# Side-chain changes in a minibinder against an anti-sigma factor antagonist

## The starting design

The starting design was a helical minibinder of 91 residues, modelled with its first and third helices against an anti-sigma factor antagonist from Eubacteriales Family XIII. Incertae Sedis.

Target sequence: MSLKIQSKFNEELEKWDFVAAGEVDISTAPQLRELLNGAYQEKKADILIHMDDLTYIDSTGLGVIIGAFGRMQENKNKITLINPKENIKKLLSITSLDRILCSEI

Starting binder sequence: EEEEEEEYLIIYQQLMDEIVDVFELIVENAGDKKIVEPLLKRLVKLAKKAIELVKKAGDPDEYDDAKFFVRHLFKQLKNKNGFKVFFKLLQ

Folding the sequences together gives this model.
Amino acid sequence: MSLKIQSKFNEELEKWDFVAAGEVDISTAPQLRELLNGAYQEKKADILIHMDDLTYIDSTGLGVIIGAFGRMQENKNKITLINPKENIKKLLSITSLDRILCSEI
Amino acid sequence: EEEEEEEYLIIYQQLMDEIVDVFELIVENAGDKKIVEPLLKRLVKLAKKAIELVKKAGDPDEYDDAKFFVRHLFKQLKNKNGFKVFFKLLQ
């Protein structure tokens, strides 16, 4: 199991750009949580997560994203998931998370 | 110590995956009270187990993650037509 995450604050959009590649499961979810929380602590802004190369995410990974989103509500910031693959789109739809996390389309 | 951490992670992952599976079955069968009612009871039981597990583990961020996730799912059930009545019955 491996997860590679790159993060950069996008000065033009004034939002965090995250690029996630690989798999999010119980063994890699803490890495995602730490990076999301760390970015938000560094600069309170919206987060975009580019998922073009993310092949898998389980319920614990979704929990990480929703947890981060919930903690960001104090500043009315949001997380937006960009280009999730078909299998991940189905999971987001089943859980109705697409209505919250994919609304920027 | 490492063995306990691995067992916890496996159990938590299984609980969270089963929560999603049961949630999906509830939504798919929303018009059939006979199918949905036992699934709602199962979902509540699973959610309580998952929340208790992460609470005992002592990681506050993981606890928040689980609480927000479960709350989101139950909110969706409360917003579906007949589920408001069933959700109240299972409290």
């Amino acid at each position: 199991m491996s997860l590679k995450i790159q993060s950069k604050f996008n000065e033009e959009l004034e939002k965090w750009d995250f690029v996630a590649a690989g798999e999010v499961d119980i063994s890699t979810a803490p890495q995602l949580r730490e990076l999301l929380n760390g970015a938000y602590q560094e600069k309170k802004a919206d987060i975009l997560i580019h998922m073009d190369d993310l092949t898998y995410i389980d319920s614990t990974g979704l929990g990480v994203i929703i947890g981060a989103f919930g903690r960001m509500q104090e500043n009315k910031n949001k997380i937006t998931l960009i280009n999730p693959k078909e299998n991940i789109k189905k999971l987001l739809s089943i859980t109705s998370l697409d209505r919250i996390l994919c609304s920027e389309i | 110590e490492e063995e306990e951490e691995e067992e916890y992670l496996i159990i938590y992952q299984q609980l969270m995956d089963e929560i999603v599976d049961v949630f999906e079955l509830i939504v798919e069968n929303a018009g059939d009270k006979k199918i949905v009612e036992p699934l709602l009871k199962r979902l509540v039981k699973l959610a309580k187990k998952a929340i208790e597990l992460v609470k005992k583990a002592g990681d506050p961020d993981e606890y928040d993650d689980a609480k927000f996730f479960v709350r989101h799912l139950f909110k969706q059930l409360k917003n579906k037509n007949g589920f408001k009545v069933f959700f109240k019955l299972l409290q």

Binder helix 1 ran from target Ile26, past Asp58, Ser59 and Thr60, to Ile94 and Thr95. Binder helix 3 lay along the target helix spanning Leu62 to Arg71, and also reached target Arg33 and Thr95 to Leu97. Every structure, gain, loss and neutral result described here was computed rather than measured. Each mutant was made from, and compared with, the best design up to that point, called the working design.

## Gln13Phe/Met16Ser

The predicted effect of Gln13Phe/Met16Ser was negative, and the pair was dropped. In helix 1, Gln13 had touched target Ile26 and Thr60 and hydrogen-bonded to Asp58, whereas Phe13 simply lay against Asp58 and Thr60. Ser16 still hydrogen-bonded to target Ser59 but lacked the methionine's packing against Thr60. Either a bulky ring beside a carboxylate or the lost packing could have been responsible.

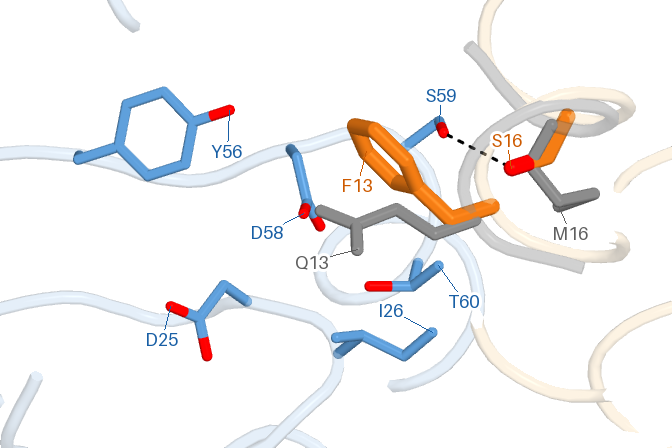
Gln13Phe/Met16Ser, with old side chains in gray, new ones in orange and target residues, including Ile26, Asp58, Ser59 and Thr60, in blue. Dashes in these pictures mark polar contacts in a single prediction; the text goes by what most predictions agree on, which may be fewer bonds.

## Ile35Leu

Ile35Leu left computed binding about the same and was not kept. Neither isomer made lasting contact with the target from this position in helix 2.

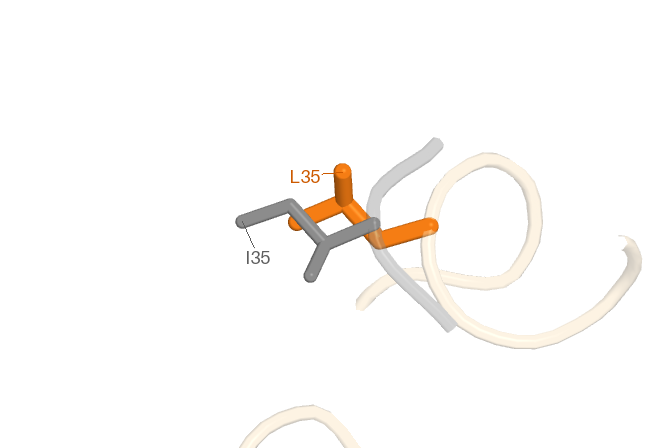
Ile35Leu, with no target residue near enough to draw.

## Gln13Ala

Computed binding went up with Gln13Ala, and this mutant became the working design. Alanine stayed against target Ile26 while giving up the contact with Thr60 and the hydrogen bond to Asp58. A small side chain may suit this spot, since a flexible glutamine must shed water and lose mobility to make its bond. Elsewhere, binder Lys80 now lay near the similarly charged target Arg99.

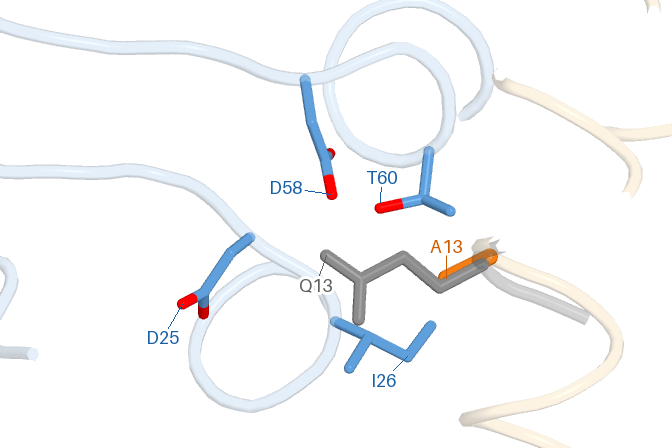
Gln13Ala beside target Asp25, Ile26, Asp58 and Thr60.

## Val44Gly

The predicted effect of Val44Gly was neutral, so valine stayed. This helix 2 position had no persistent target contact before or after. Glycine generally destabilizes helices, but no such cost was evident in the outcome.

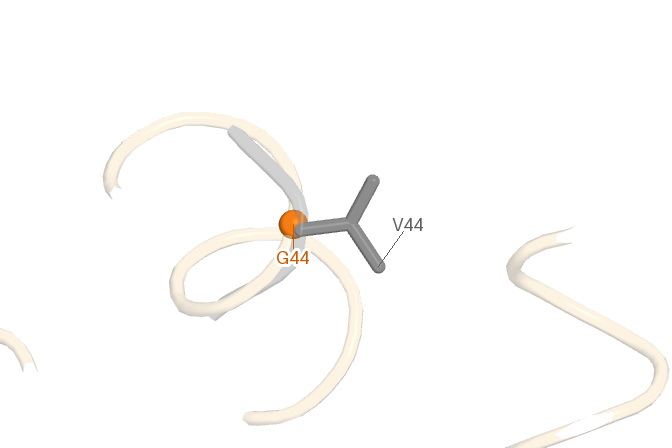
Val44Gly, with no target residue within drawing range.

## Glu24Val

Glu24Val gave a predicted loss and was discarded. Both side chains rested on target Ile94, but binder Val20, one turn away in helix 1, lost its contact with target Thr95. The short, branched valine may have altered how this part of the helix sat.

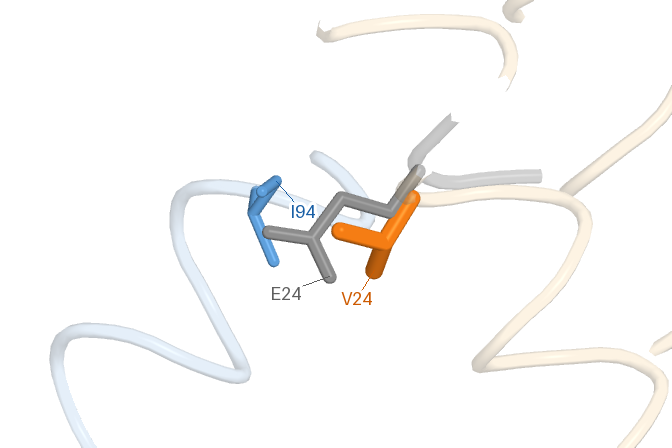
Glu24Val next to target Ile94.

## Ile51Leu

With Ile51Leu, computed binding held steady, and the change was not adopted. Neither residue engaged the target consistently from helix 2. In helix 3, Glu62 replaced Asp61 against target Arg33, an exchange of acidic partners with no apparent consequence.

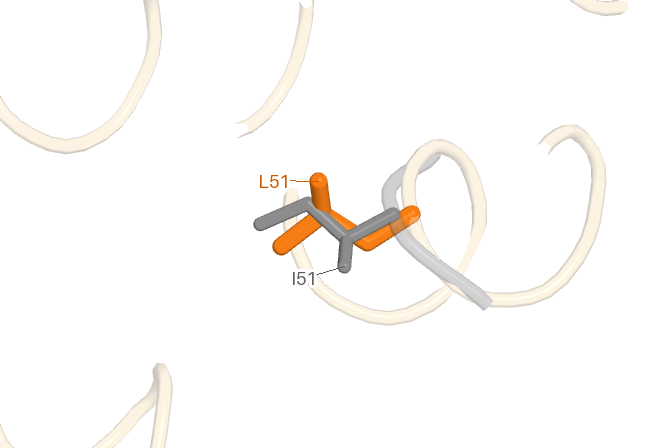
Ile51Leu, with no target residue close enough to appear.

## Tyr12Leu/Phe69Trp

Tyr12Leu/Phe69Trp caused a large predicted loss and was rejected. Tyr12 in helix 1 had rested on target Thr60, and binder Phe69 in helix 3 on target Leu62 and Gly63. The mutant could not be placed reliably on the target, so its contacts were unknown. Tryptophan may have been too large to lie so near the target backbone, or leucine too short to replace tyrosine.

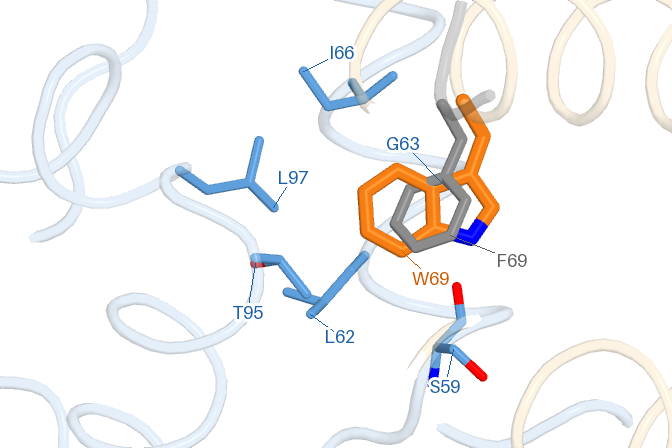
Phe69Trp among target Ser59, Leu62, Gly63, Ile66, Thr95 and Leu97.

## Phe68Tyr/His72Phe

Phe68Tyr/His72Phe produced a predicted gain, and both helix 3 changes joined Gln13Ala in the working design. Tyr68 kept the old ring's contacts with target Ile66, Gly67 and Gly70 and also reached Arg71. His72 had touched target Leu97 and hydrogen-bonded to the Thr95 backbone; Phe72 instead settled against target Ile66, Phe69, Gly70 and Ile100. Binder Glu62 also gained a salt bridge to target Arg33.

The largely nonpolar patch plausibly suited a phenyl ring, and the target's glycines left room for aromatic side chains to approach closely. Neither change was tested alone, so the credit belonged to the pair.

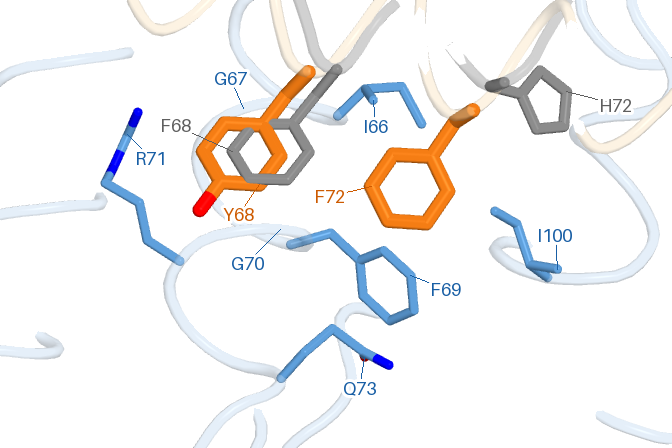
Phe68Tyr/His72Phe with target Ile66, Gly67, Phe69, Gly70, Arg71, Gln73 and Ile100.

## Asp61Gly

Asp61Gly made little difference to computed binding and was not carried forward. Asp61 in helix 3 had leaned on target Arg33, which glycine only grazed. The contact was probably dispensable because binder Glu62 and Asp65 already paired with that arginine.

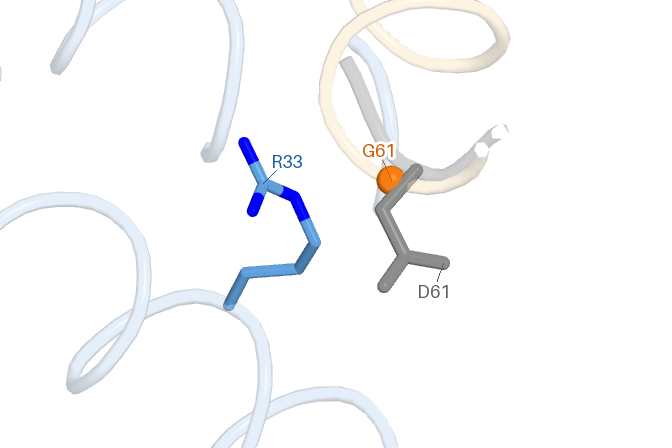
Asp61Gly beside target Arg33.

## Phe23His

Computed binding went down with Phe23His, so phenylalanine remained. From helix 1, Phe23 had covered target Ile94 and Thr95. Histidine kept the Thr95 contact but traded packing on Ile94 for a hydrogen bond to its backbone. Binder Val20 gained contact with target Ile94, while binder Phe69 lost target Ile66. The polar bond apparently did not repay the loss of hydrophobic contact.

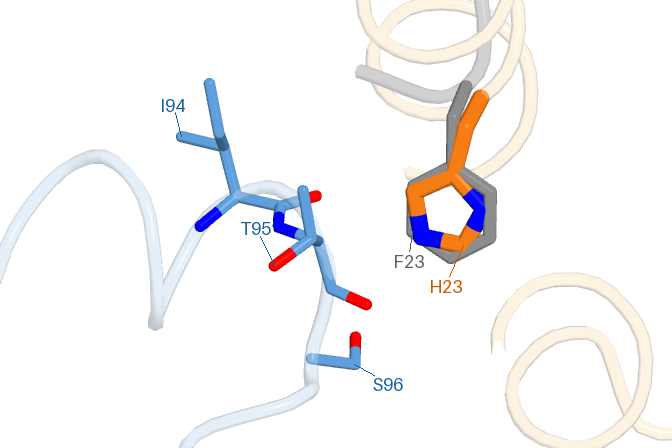
Phe23His with target Ile94, Thr95 and Ser96.

## Lys80Arg

Lys80Arg brought neither a predicted gain nor a loss and was left out. Lys80, in a binder loop, had sat near the positive charge of target Arg99, whereas arginine hydrogen-bonded to target Ser96. Such a bond at the edge of the interface may be worth little in competition with water.

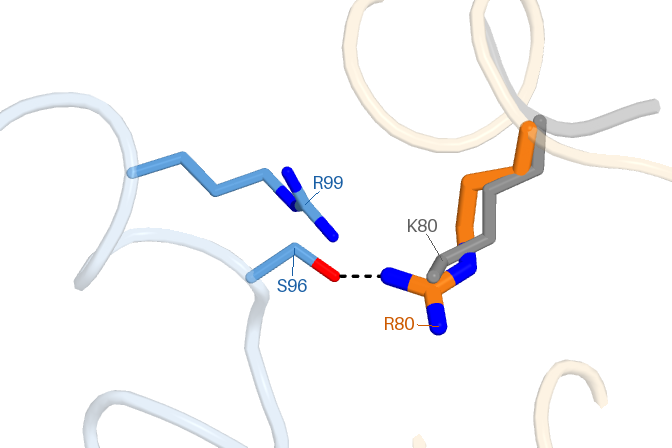
Lys80Arg near target Ser96 and Arg99.

## Asp61Gly/Phe69Leu

For Asp61Gly/Phe69Leu the predicted effect was negative, and the working design stood. Gly61 again scarcely reached target Arg33. Binder Phe69 had packed against target Leu62, Gly63 and Ile66, but leucine only brushed Ser59, Gly63, Ile66 and Leu97. Nearby binder rings shifted too: Tyr68 lost target Arg71, and Phe72 moved from target Ile66 and Phe69 to Ser96 and Leu97. Because Asp61Gly alone had been neutral, Phe69Leu was the likely cause, perhaps by underfilling the space beneath helix 3.

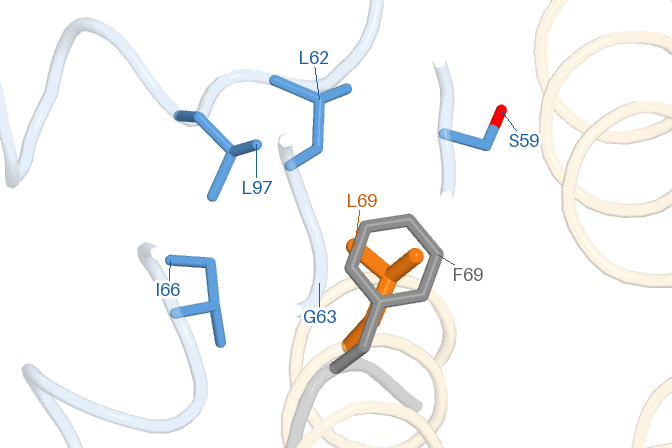
Phe69Leu among target Ser59, Leu62, Gly63, Ile66 and Leu97.

## Leu73Phe/Gln76Glu

Computed binding was essentially unchanged by Leu73Phe/Gln76Glu, and neither helix 3 change was kept. Phe73 lay on target Thr95 as leucine had, while Glu76 retained the contact with target Ser96 and added a salt bridge to Arg99. Binder Phe69 picked up target Ser59, and binder Phe72 exchanged target Phe69 for Leu97. The contacts did not explain why the new salt bridge brought no net benefit.

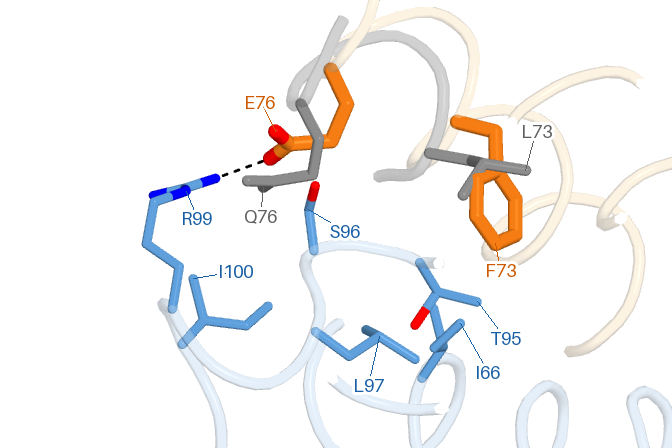
Leu73Phe/Gln76Glu with target residues including Thr95, Ser96, Leu97 and Arg99.

## Leu73His

A predicted loss followed Leu73His, which was set aside. Leucine had sat against target Thr95, whereas histidine made only glancing contact with Thr95 and Ile66. Since phenylalanine had been tolerated alongside Gln76Glu, the difficulty was more likely histidine's polarity than its ring.

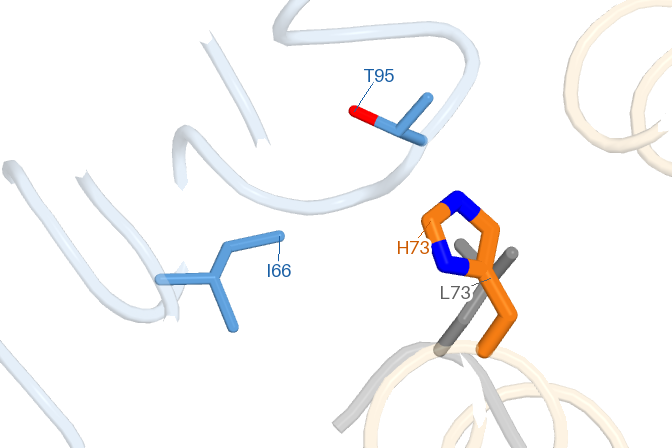
Leu73His beside target Ile66 and Thr95.

## Glu24Arg/Asp61Glu

Glu24Arg/Asp61Glu lowered computed binding and was not retained. Arg24 still touched target Ile94, and Glu61 still touched target Arg33. However, binder Glu62 lost its salt bridge to that arginine, and binder Phe72 lost contact with target Phe69. The longer Glu61 may have disturbed its neighbor, or position 24 may prefer glutamate, as Glu24Val had suggested. This mutant could not distinguish the two.

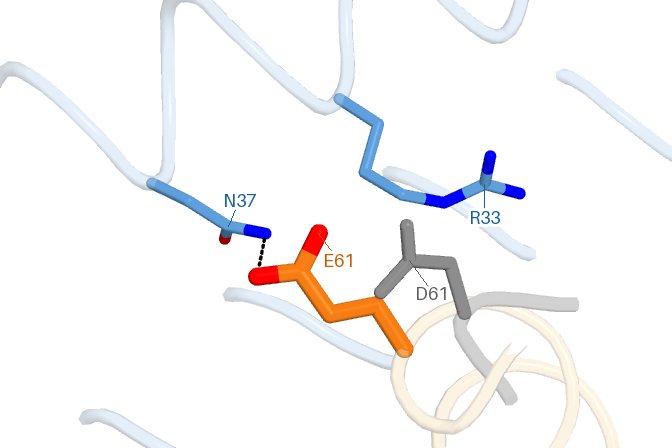
Asp61Glu with target Arg33 and Asn37.

## Asp64Met

Computed binding fell sharply with Asp64Met, and aspartate was retained. In the working design, Asp64 in helix 3 formed a salt bridge with target Arg71, while methionine found no stable partner on the target. The size of the drop suggested that this charge pair was important in holding the helix in place.

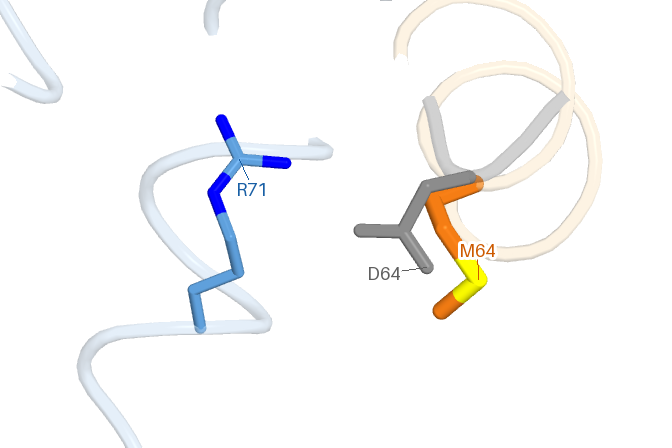
Asp64Met next to target Arg71.

## Asp17Asn/Lys80Arg

Asp17Asn/Lys80Arg had a neutral predicted effect and was not adopted. Like aspartate, Asn17 in helix 1 hydrogen-bonded to both the backbone and side chain of target Ser59. Arg80 again bonded to target Ser96, where lysine had lain near Arg99. As Lys80Arg alone had also been neutral, position 17 appeared not to need a charge.

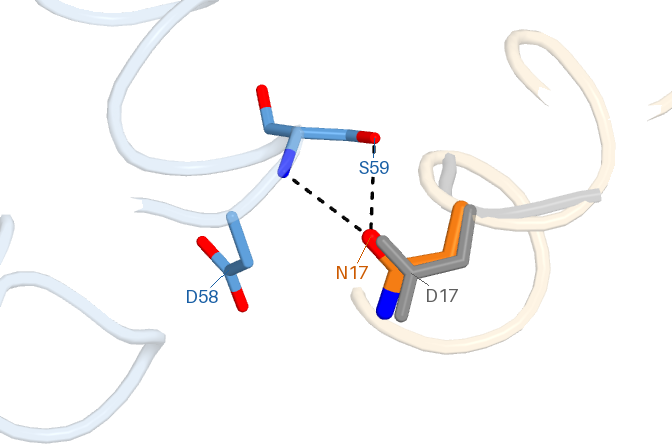
Asp17Asn beside target Asp58 and Ser59.

## The final design

The best design overall was Gln13Ala/Phe68Tyr/His72Phe. It showed a predicted gain over the starting design, and its interface was modelled with confidence.

Final binder sequence: EEEEEEEYLIIYAQLMDEIVDVFELIVENAGDKKIVEPLLKRLVKLAKKAIELVKKAGDPDEYDDAKYFVRFLFKQLKNKNGFKVFFKLLQ

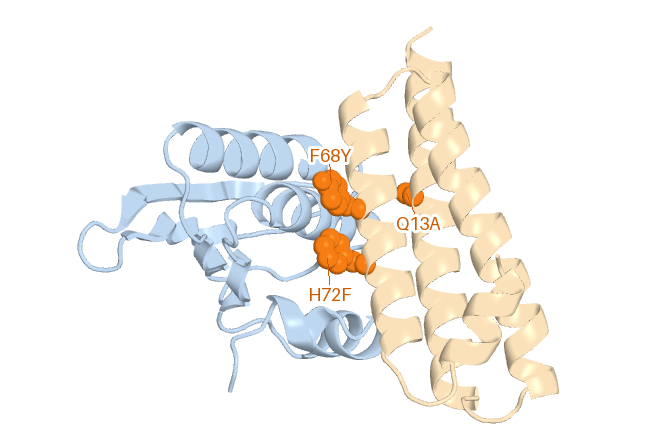
The final complex, with the target in pale blue, the binder in pale orange and the side chains of Gln13Ala/Phe68Tyr/His72Phe as orange spheres.

## What this target wants from a binder

The predictions favored an aromatic cluster on binder helix 3, with Tyr68, Phe69 and Phe72 covering target Ile66 and the surrounding glycines. Beside it, they favored a nonpolar residue at binder position 73 and an acid at 64 to pair with target Arg71. Binder Glu62 and Asp65 supplied further salt bridges, although neither was changed to test its importance.

On binder helix 1, the predictions favored a small residue at 13 against target Ile26, and Phe23 and Glu24 against target Ile94. Either aspartate or asparagine at 17 served to bond target Ser59. Binder Tyr12 and Met16 covered target Thr60 and seemed worth keeping, though each was replaced only as part of a pair.

The predictions disfavored removing the acid at binder position 64, placing histidine at 23 or 73, and placing valine at 24. Pairs containing Arg24, Leu69 or Trp69 also lowered computed binding. The changes tried in helix 2, glycine at 61 and added polar contacts from 76 or 80 offered no predicted advantage.